The target is an IrrE N-terminal-like domain-containing protein from Schleiferilactobacillus.

Target sequence: MIVTMDEEYQELFNQVLDYARRRGVGFILTKELQPDTPSASDPAKSLVVINMCWRDQKQLPYIAAHEIGHCLDGDGSSILYFTTTANHSKYEYHANKKAFEILLPLTIDGDCQPDQINAVDWMGKLHIPSWEVDSVQESVAEYLF

Starting minibinder sequence: MKRLEEEEEKDAIDDEEYKKYSKEFVKAFEKLAKGGLSEEERKKLIDMFFDSLEKLVEIIEKQ

All structures and binding changes here come from a model's prediction of the interface, not from measurement.

## Round 1

Q: What does F25I+F49V do, trading an aromatic ring in each binder helix for a smaller, branched side chain?

A: It is predicted to weaken binding, so the starting design remains the parent, the best design so far. Neither version can be placed reliably on the target, leaving no contacts to explain the difference.

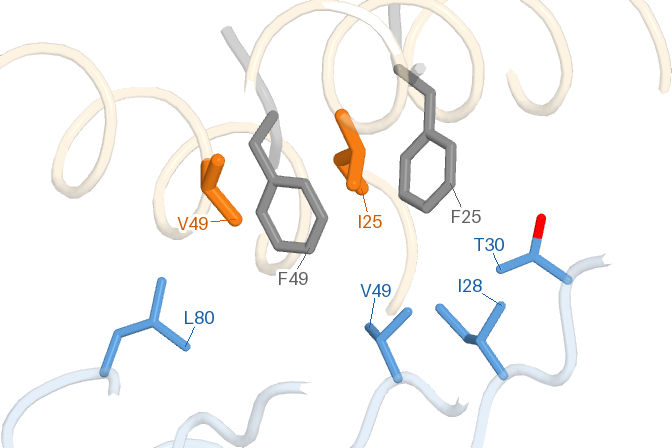
F25I+F49V, with old side chains in gray, new ones in orange, and target Ile28, Thr30, Val49 and Leu80 in blue. Only one of the repeated predictions is pictured each time, with dashes for its possible hydrogen bonds; a bond that most other predictions lack is treated as absent in the text.

## Round 2

Q: How does F29I+A33L, in the binder's first helix, compare with the parent?

A: The variant is a poorer predicted binder and is set aside. Its position on the target is again uncertain, so the cost could lie in the lost ring, the added bulk of leucine, or both.

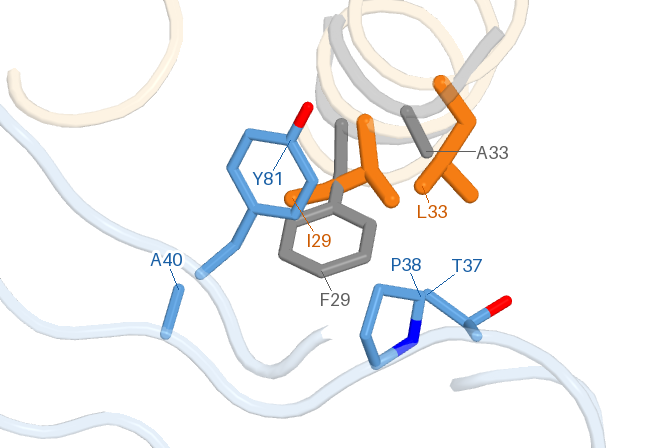
F29I+A33L near target Thr37, Pro38, Ala40 and Tyr81, with the old binder overlaid on the new pose.

## Round 3

Q: What happens with E6L+E9D, in the binder's strand and the following loop?

A: This design is predicted to bind better and becomes the parent. It now settles into a defined position, with binder Leu6 against target Ile28 and Thr30 and its backbone hydrogen-bonded to those of target Leu29 and Lys31. Binder Asp9 makes no consistent contact. Leucine beside a nonpolar isoleucine is the likelier contributor, though the pair is not separated.

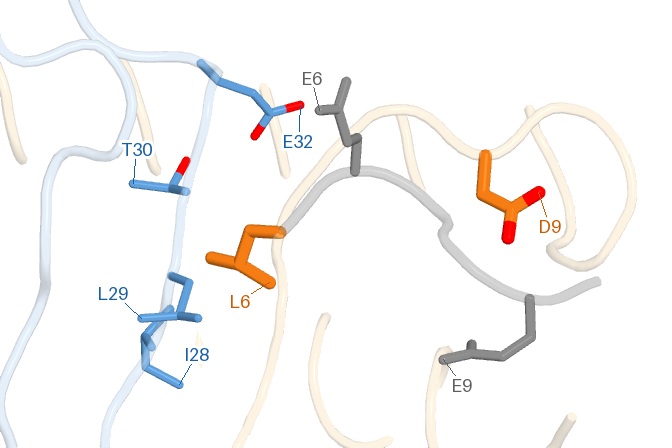
E6L+E9D near target Ile28, Leu29, Thr30 and Glu32, with the old binder overlaid on the new pose.

## Round 4

Q: What is the effect of L4Y, just ahead of the binder's strand?

A: Predicted binding is about the same, and the parent stays. Binder Leu4 touches target Ile28 and pairs with the backbone of target Phe27 and Leu29, whereas tyrosine keeps only the Phe27 pairing. New contacts elsewhere, including binder Phe25 with target Ile28, may offset the loss.

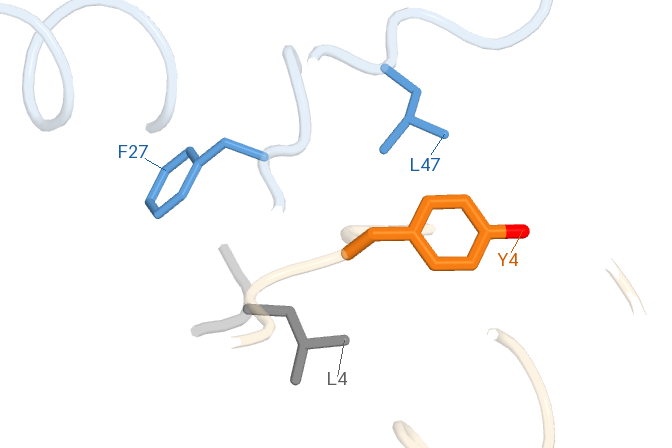
L4Y near target Phe27 and Leu47, with the old binder overlaid on the new pose.

## Round 5

Q: How does the design respond to E8L, which removes a charge from the binder's strand?

A: It is a far better predicted binder and becomes the parent. Binder Glu8 only grazes target Glu32, but Leu8 lies against target Ile28 and Thr30 and pairs with the backbone of Leu29 and Lys31. These are the contacts binder Leu6 makes in round 3, suggesting that the strand slides into a new alignment. Binder Glu5 also gains a salt bridge to target Arg21. Nonpolar packing and better charge matching probably both contribute.

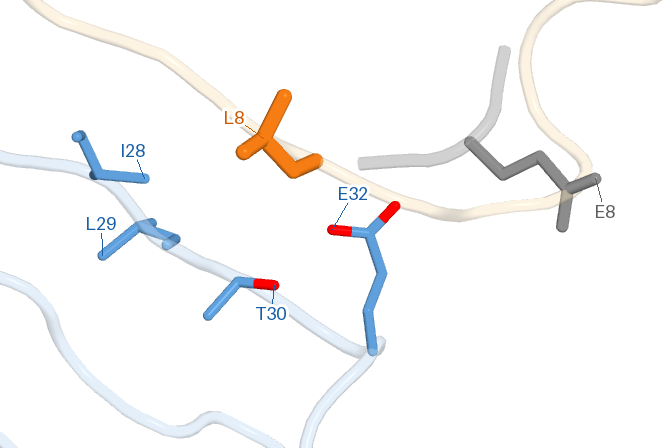
E8L near target Ile28, Leu29, Thr30 and Glu32, with the old binder overlaid on the new pose.

## Round 6

Q: What does L4Y do on this new parent?

A: It leaves predicted binding essentially unchanged and is not kept. Binder Tyr4 loses leucine's contact with target Ile28 but retains the packing against target Leu47 and the backbone bond to Phe27. That bond, available to either residue, may be what matters here.

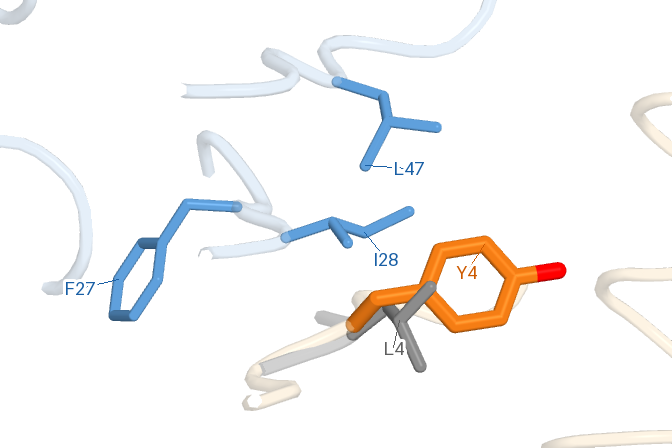
L4Y beside target Phe27, Ile28 and Leu47.

## Round 7

Q: What follows from F25I+V26A, which shrinks neighbouring side chains in the binder's first helix?

A: The variant is predicted to bind about as well, so the parent stands. Binder Ile25 lacks phenylalanine's contact with target Ile28, while binder Ala26 keeps target Glu32 but no longer reaches Leu33. The lost contacts appear to be secondary.

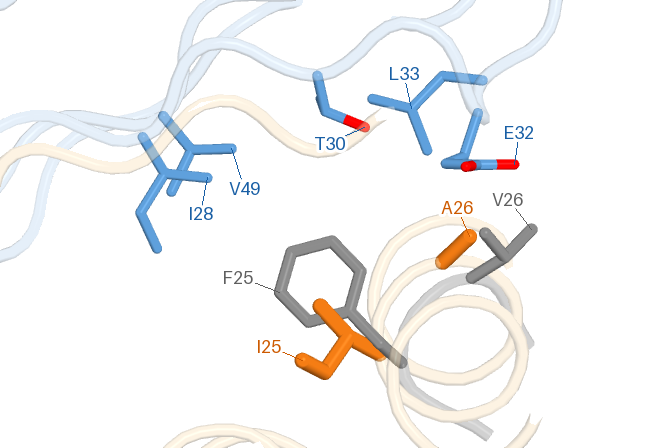
F25I+V26A with target Ile28, Thr30, Glu32, Leu33 and Val49.

## Round 8

Q: How does E5V, another charge removal in the binder's strand, turn out?

A: It is predicted to bind far worse and is dropped. Binder Val5 still touches target Arg21 and Phe27 and adds Leu29, but it cannot form glutamate's salt bridge with Arg21. Binder Arg3 also loses its packing against target Gly24. The charge pair seems worth much more than the extra nonpolar contact.

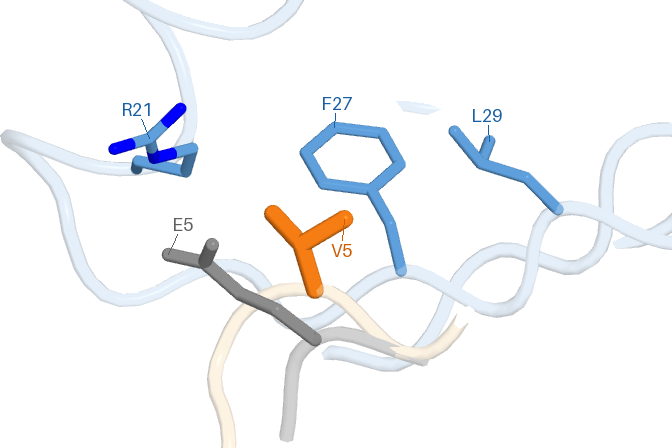
E5V beside target Arg21, Phe27 and Leu29.

## Round 9

Q: What comes of L8Y+F29V, enlarging a binder strand residue and shrinking one in the first helix?

A: The result is a far poorer predicted binder, and the parent is retained. In the parent, binder Leu8 rests on target Ile28 and Thr30, while binder Phe29 nestles among target Leu33, Thr37, Ala40, Val49 and Phe82. The variant has no dependable placement. Tyrosine may crowd the strand, or valine may underfill the ring's site.

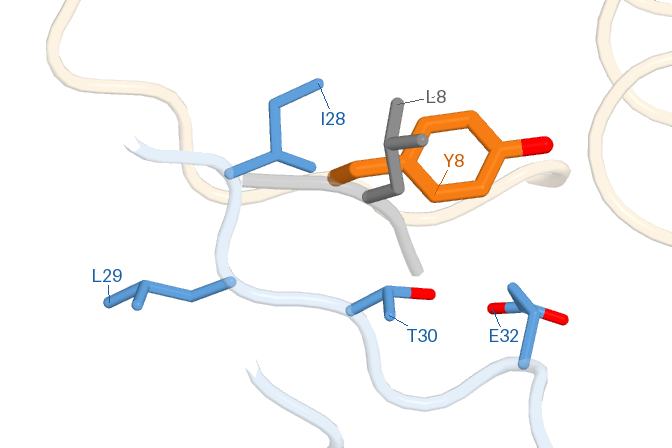
L8Y beside target Ile28, Leu29, Thr30 and Glu32.

## Round 10

Q: Where does L6K+F25V, in the binder's strand and first helix, leave the design?

A: The pair is predicted to weaken binding sharply and is discarded. Binder Leu6 and Phe25 both cover target Ile28 in the parent, whereas the variant's position is unresolved. Since round 7 tolerates losing the Phe25 ring, a charged lysine against this nonpolar residue is the stronger suspect.

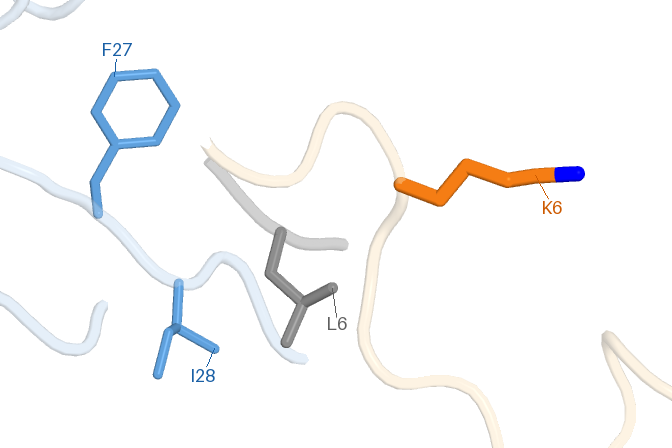
L6K near target Phe27 and Ile28, with the variant overlaid on the parent's pose.

## Round 11

Q: What about L6Q+E30R, which puts a neutral polar residue in the binder's strand and reverses a charge in its first helix?

A: This variant is predicted to bind far worse, so the parent stays. Binder Gln6 keeps leucine's backbone pairing and its contact with target Ile28, though an amide probably suits that surface less. Binder Glu30 packs against target Leu33, Gln34 and Thr37, hydrogen-bonding to Thr37 and the Gln34 backbone, while Arg30 merely brushes Gln34 and Thr37. Either replacement could be responsible.

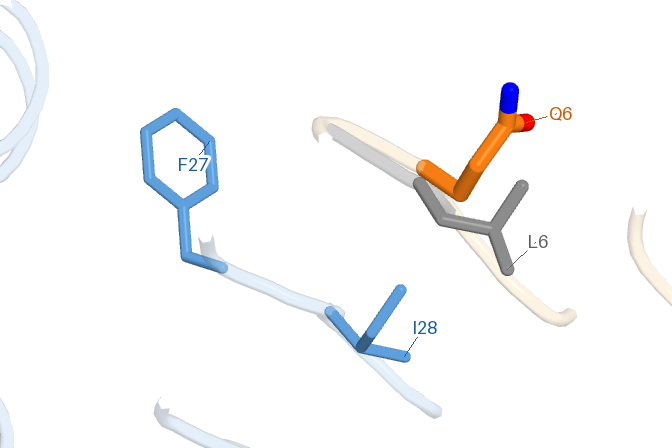
L6Q beside target Phe27 and Ile28.

## Round 12

Q: How does E5L+V26Q, again in the binder's strand and first helix, fare?

A: It is a poorer predicted binder and is not carried forward. Binder Leu5 touches target Arg21 and Leu29 but gives up the salt bridge. Binder Gln26 trades valine's contact with target Leu33 for a hydrogen bond to the Glu32 backbone. The missing charge pair echoes round 8, although its share is not isolated here.

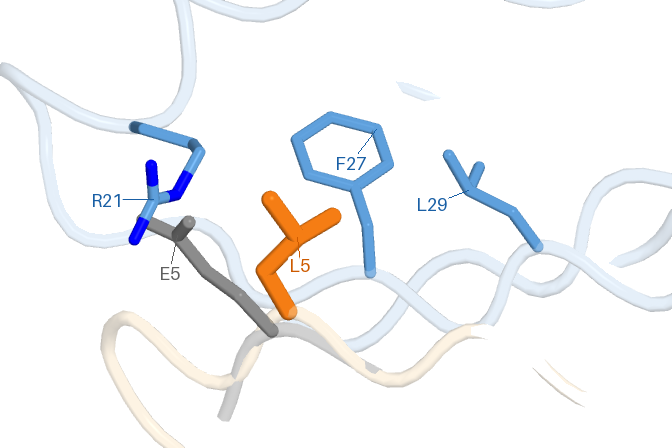
E5L beside target Arg21, Phe27 and Leu29.

## Round 13

Q: What does I46V do by trimming a carbon from the binder's second helix?

A: Predicted binding hardly moves, and the parent is kept. Binder Ile46 sits against target Ile79, whereas valine only skims Ile79 and Leu80. Close packing at this spot apparently adds little.

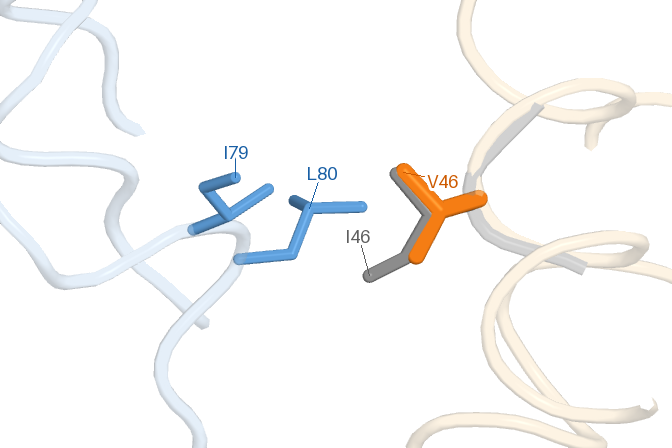
I46V beside target Ile79 and Leu80.

## Round 14

Q: And what of F49E, a turn further along the same helix?

A: It is predicted to weaken binding greatly, so binder Phe49 stays. The ring lies against target Leu80 in the parent, and with glutamate no reliable arrangement of the complex emerges. A carboxylate is costly to bury and probably cannot substitute for a ring on this nonpolar surface.

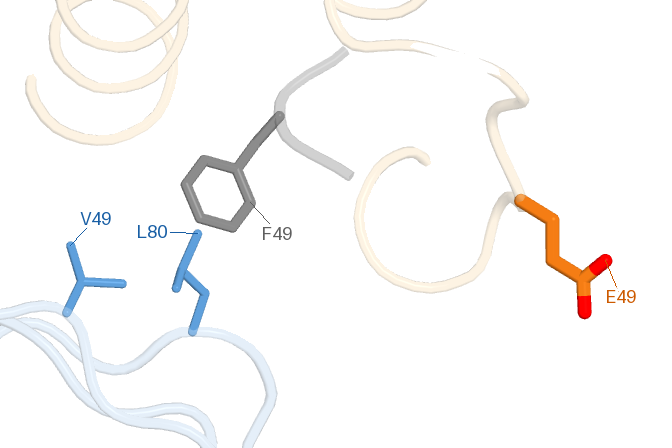
F49E near target Val49 and Leu80, with the variant overlaid on the parent's pose.

## Round 15

Q: What results from R3G+S22L, in the binder's opening loop and first helix?

A: The pair is predicted to strengthen binding, making this the new parent. Binder Arg3 touches target Gly24 and Val25 and hydrogen-bonds to the Gly24 backbone, while Gly3 makes only glancing contact. Binder Leu22 replaces serine's hydrogen bond to target Glu32 with packing. Elsewhere, binder Met1 gains target Lys45 and Leu47, and binder Leu8 shifts a backbone bond from target Lys31 to Thr30. Glycine may let the loop resettle, but neither replacement can be credited alone.

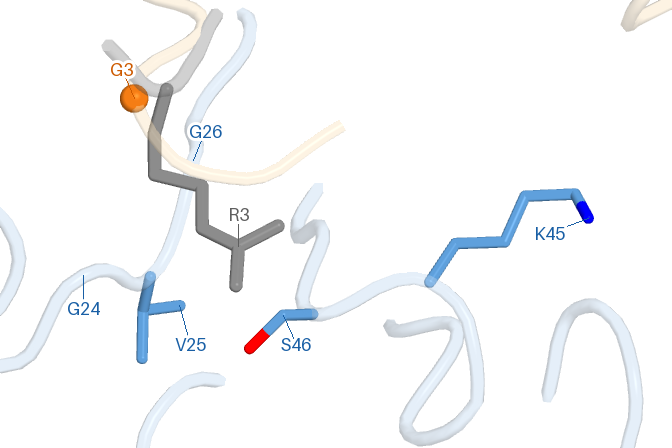
R3G with target Gly24, Val25, Gly26, Lys45 and Ser46.

## Round 16

Q: How does M1P+F50Y, at the binder's tip and in its second helix, compare?

A: It is an about equally good predicted binder and is not adopted. Binder Pro1 keeps methionine's contacts with target Lys45 and Leu47. Binder Tyr50 stays against Lys45 and adds a hydrogen bond to target Asp42, which may simply replace bonds to water.

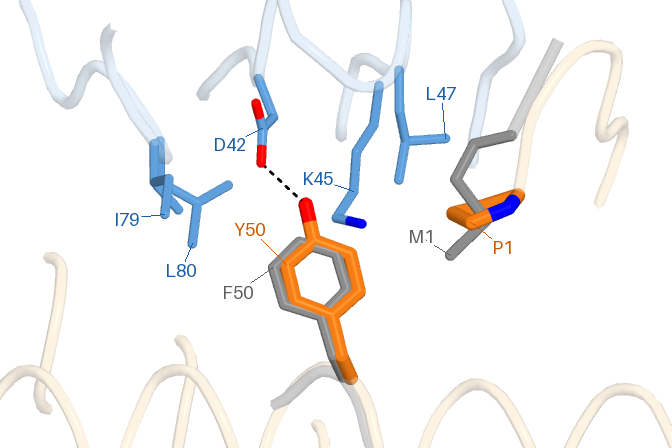
M1P+F50Y with target Asp42, Lys45, Leu47, Ile79 and Leu80.

## Round 17

Q: What happens when M1Q makes the binder's first residue polar?

A: There is little change in predicted binding, and the parent remains. Binder Gln1 leaves target Lys45 and Leu47 and scarcely reaches Gly24, while binder Leu4 picks up target Leu47. Methionine's contacts therefore look dispensable.

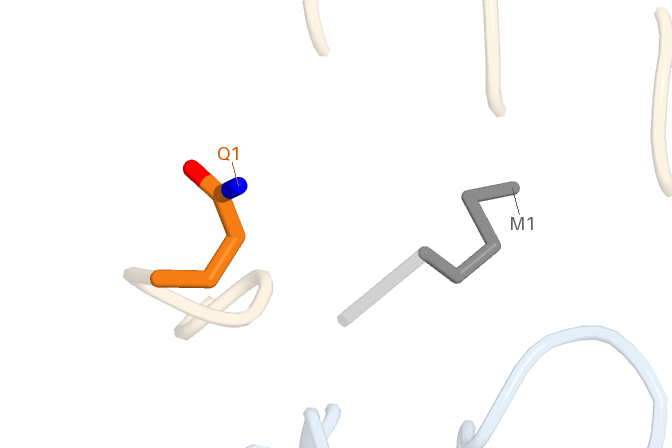
M1Q, with the old binder overlaid on the new pose and no target residue near enough to draw.

## Round 18

Q: What is the outcome of K2G+E5D, in the binder's opening loop and strand?

A: The variant is predicted to bind much like the parent, which stays. Binder Gly2 exchanges lysine's contacts with target Gly24 and Ser46 for a backbone bond to Gly26. Binder Asp5 still touches target Phe27 and keeps the salt bridge to Arg21. Alongside rounds 8 and 12, this suggests that charge matters more than length here.

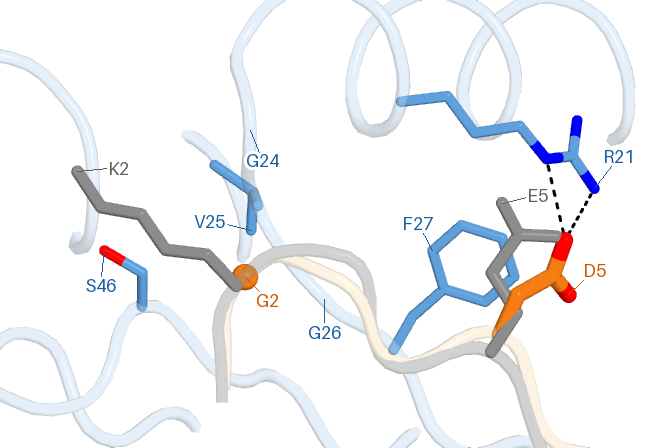
K2G+E5D with target Arg21, Gly24, Val25, Gly26, Phe27 and Ser46.

## Round 19

Q: What does M1P+F29Y do, altering the binder's tip and adding a hydroxyl in its first helix?

A: Predicted binding stays about level, and the parent is retained. Binder Pro1 this time loses target Lys45 and Leu47. Binder Tyr29 preserves the ring's packing and adds hydrogen bonds to the backbone of target Pro38 and Ala40. The site seems to accept either aromatic residue, with no evident gain from the hydroxyl.

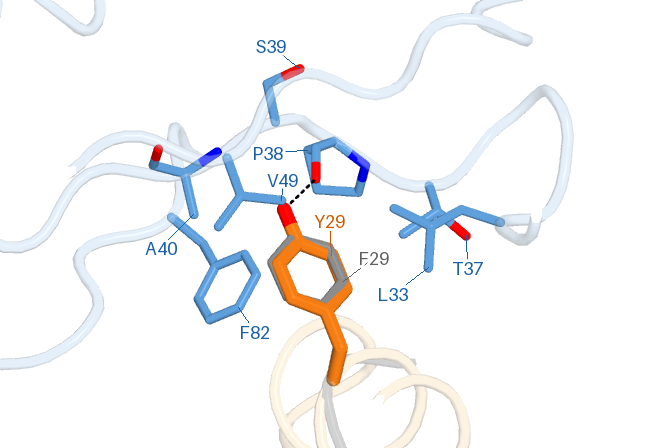
F29Y among target Leu33, Thr37, Pro38, Ser39, Ala40, Val49 and Phe82.

## What the predictions favor

The best design overall comes from round 15. It carries R3G+E6L+E8L+E9D+S22L and is a far better predicted binder than the start, with a confidently modelled interface.

Final sequence: MKGLELELDKDAIDDEEYKKYLKEFVKAFEKLAKGGLSEEERKKLIDMFFDSLEKLVEIIEKQ

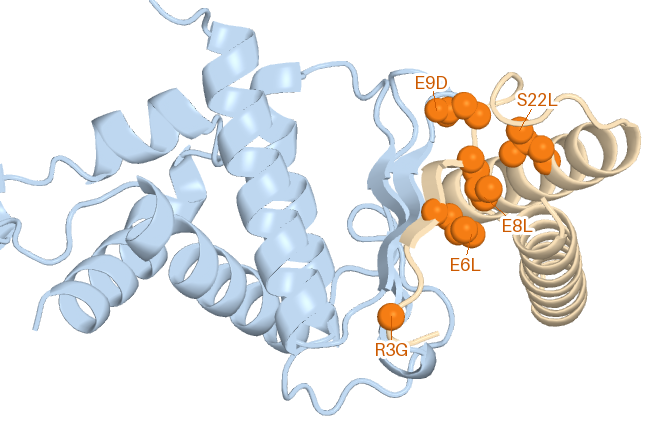
The final complex, with the target in pale blue, the binder in pale orange and side chains that differ from the start as orange spheres.

The predictions favor a binder strand that pairs with the target backbone at Phe27 and Leu29, with leucines at binder positions 6 and 8 covering target Ile28. Binder position 5 calls for an acidic residue, glutamate or aspartate, facing target Arg21. Single replacements support positions 5 and 8, while the case for position 6 rests on pairs.

On the helices, they favor an aromatic ring at binder position 29, among target Leu33, Ala40, Val49 and Phe82, and phenylalanine at binder position 49, against target Val49 and Leu80. Binder Glu30, bonded to target Gln34 and Thr37, also looks worth keeping, though neither it nor binder Phe29 is varied alone. Binder positions 1, 2, 4, 46 and 50 tolerate the replacements tried.

The modelled results argue against charged or polar residues at binder position 6, glutamate at 8 or 49, nonpolar residues at 5, and smaller branched side chains at 29. This target appears to want nonpolar cover on its nonpolar patches, with a negative charge kept opposite its Arg21.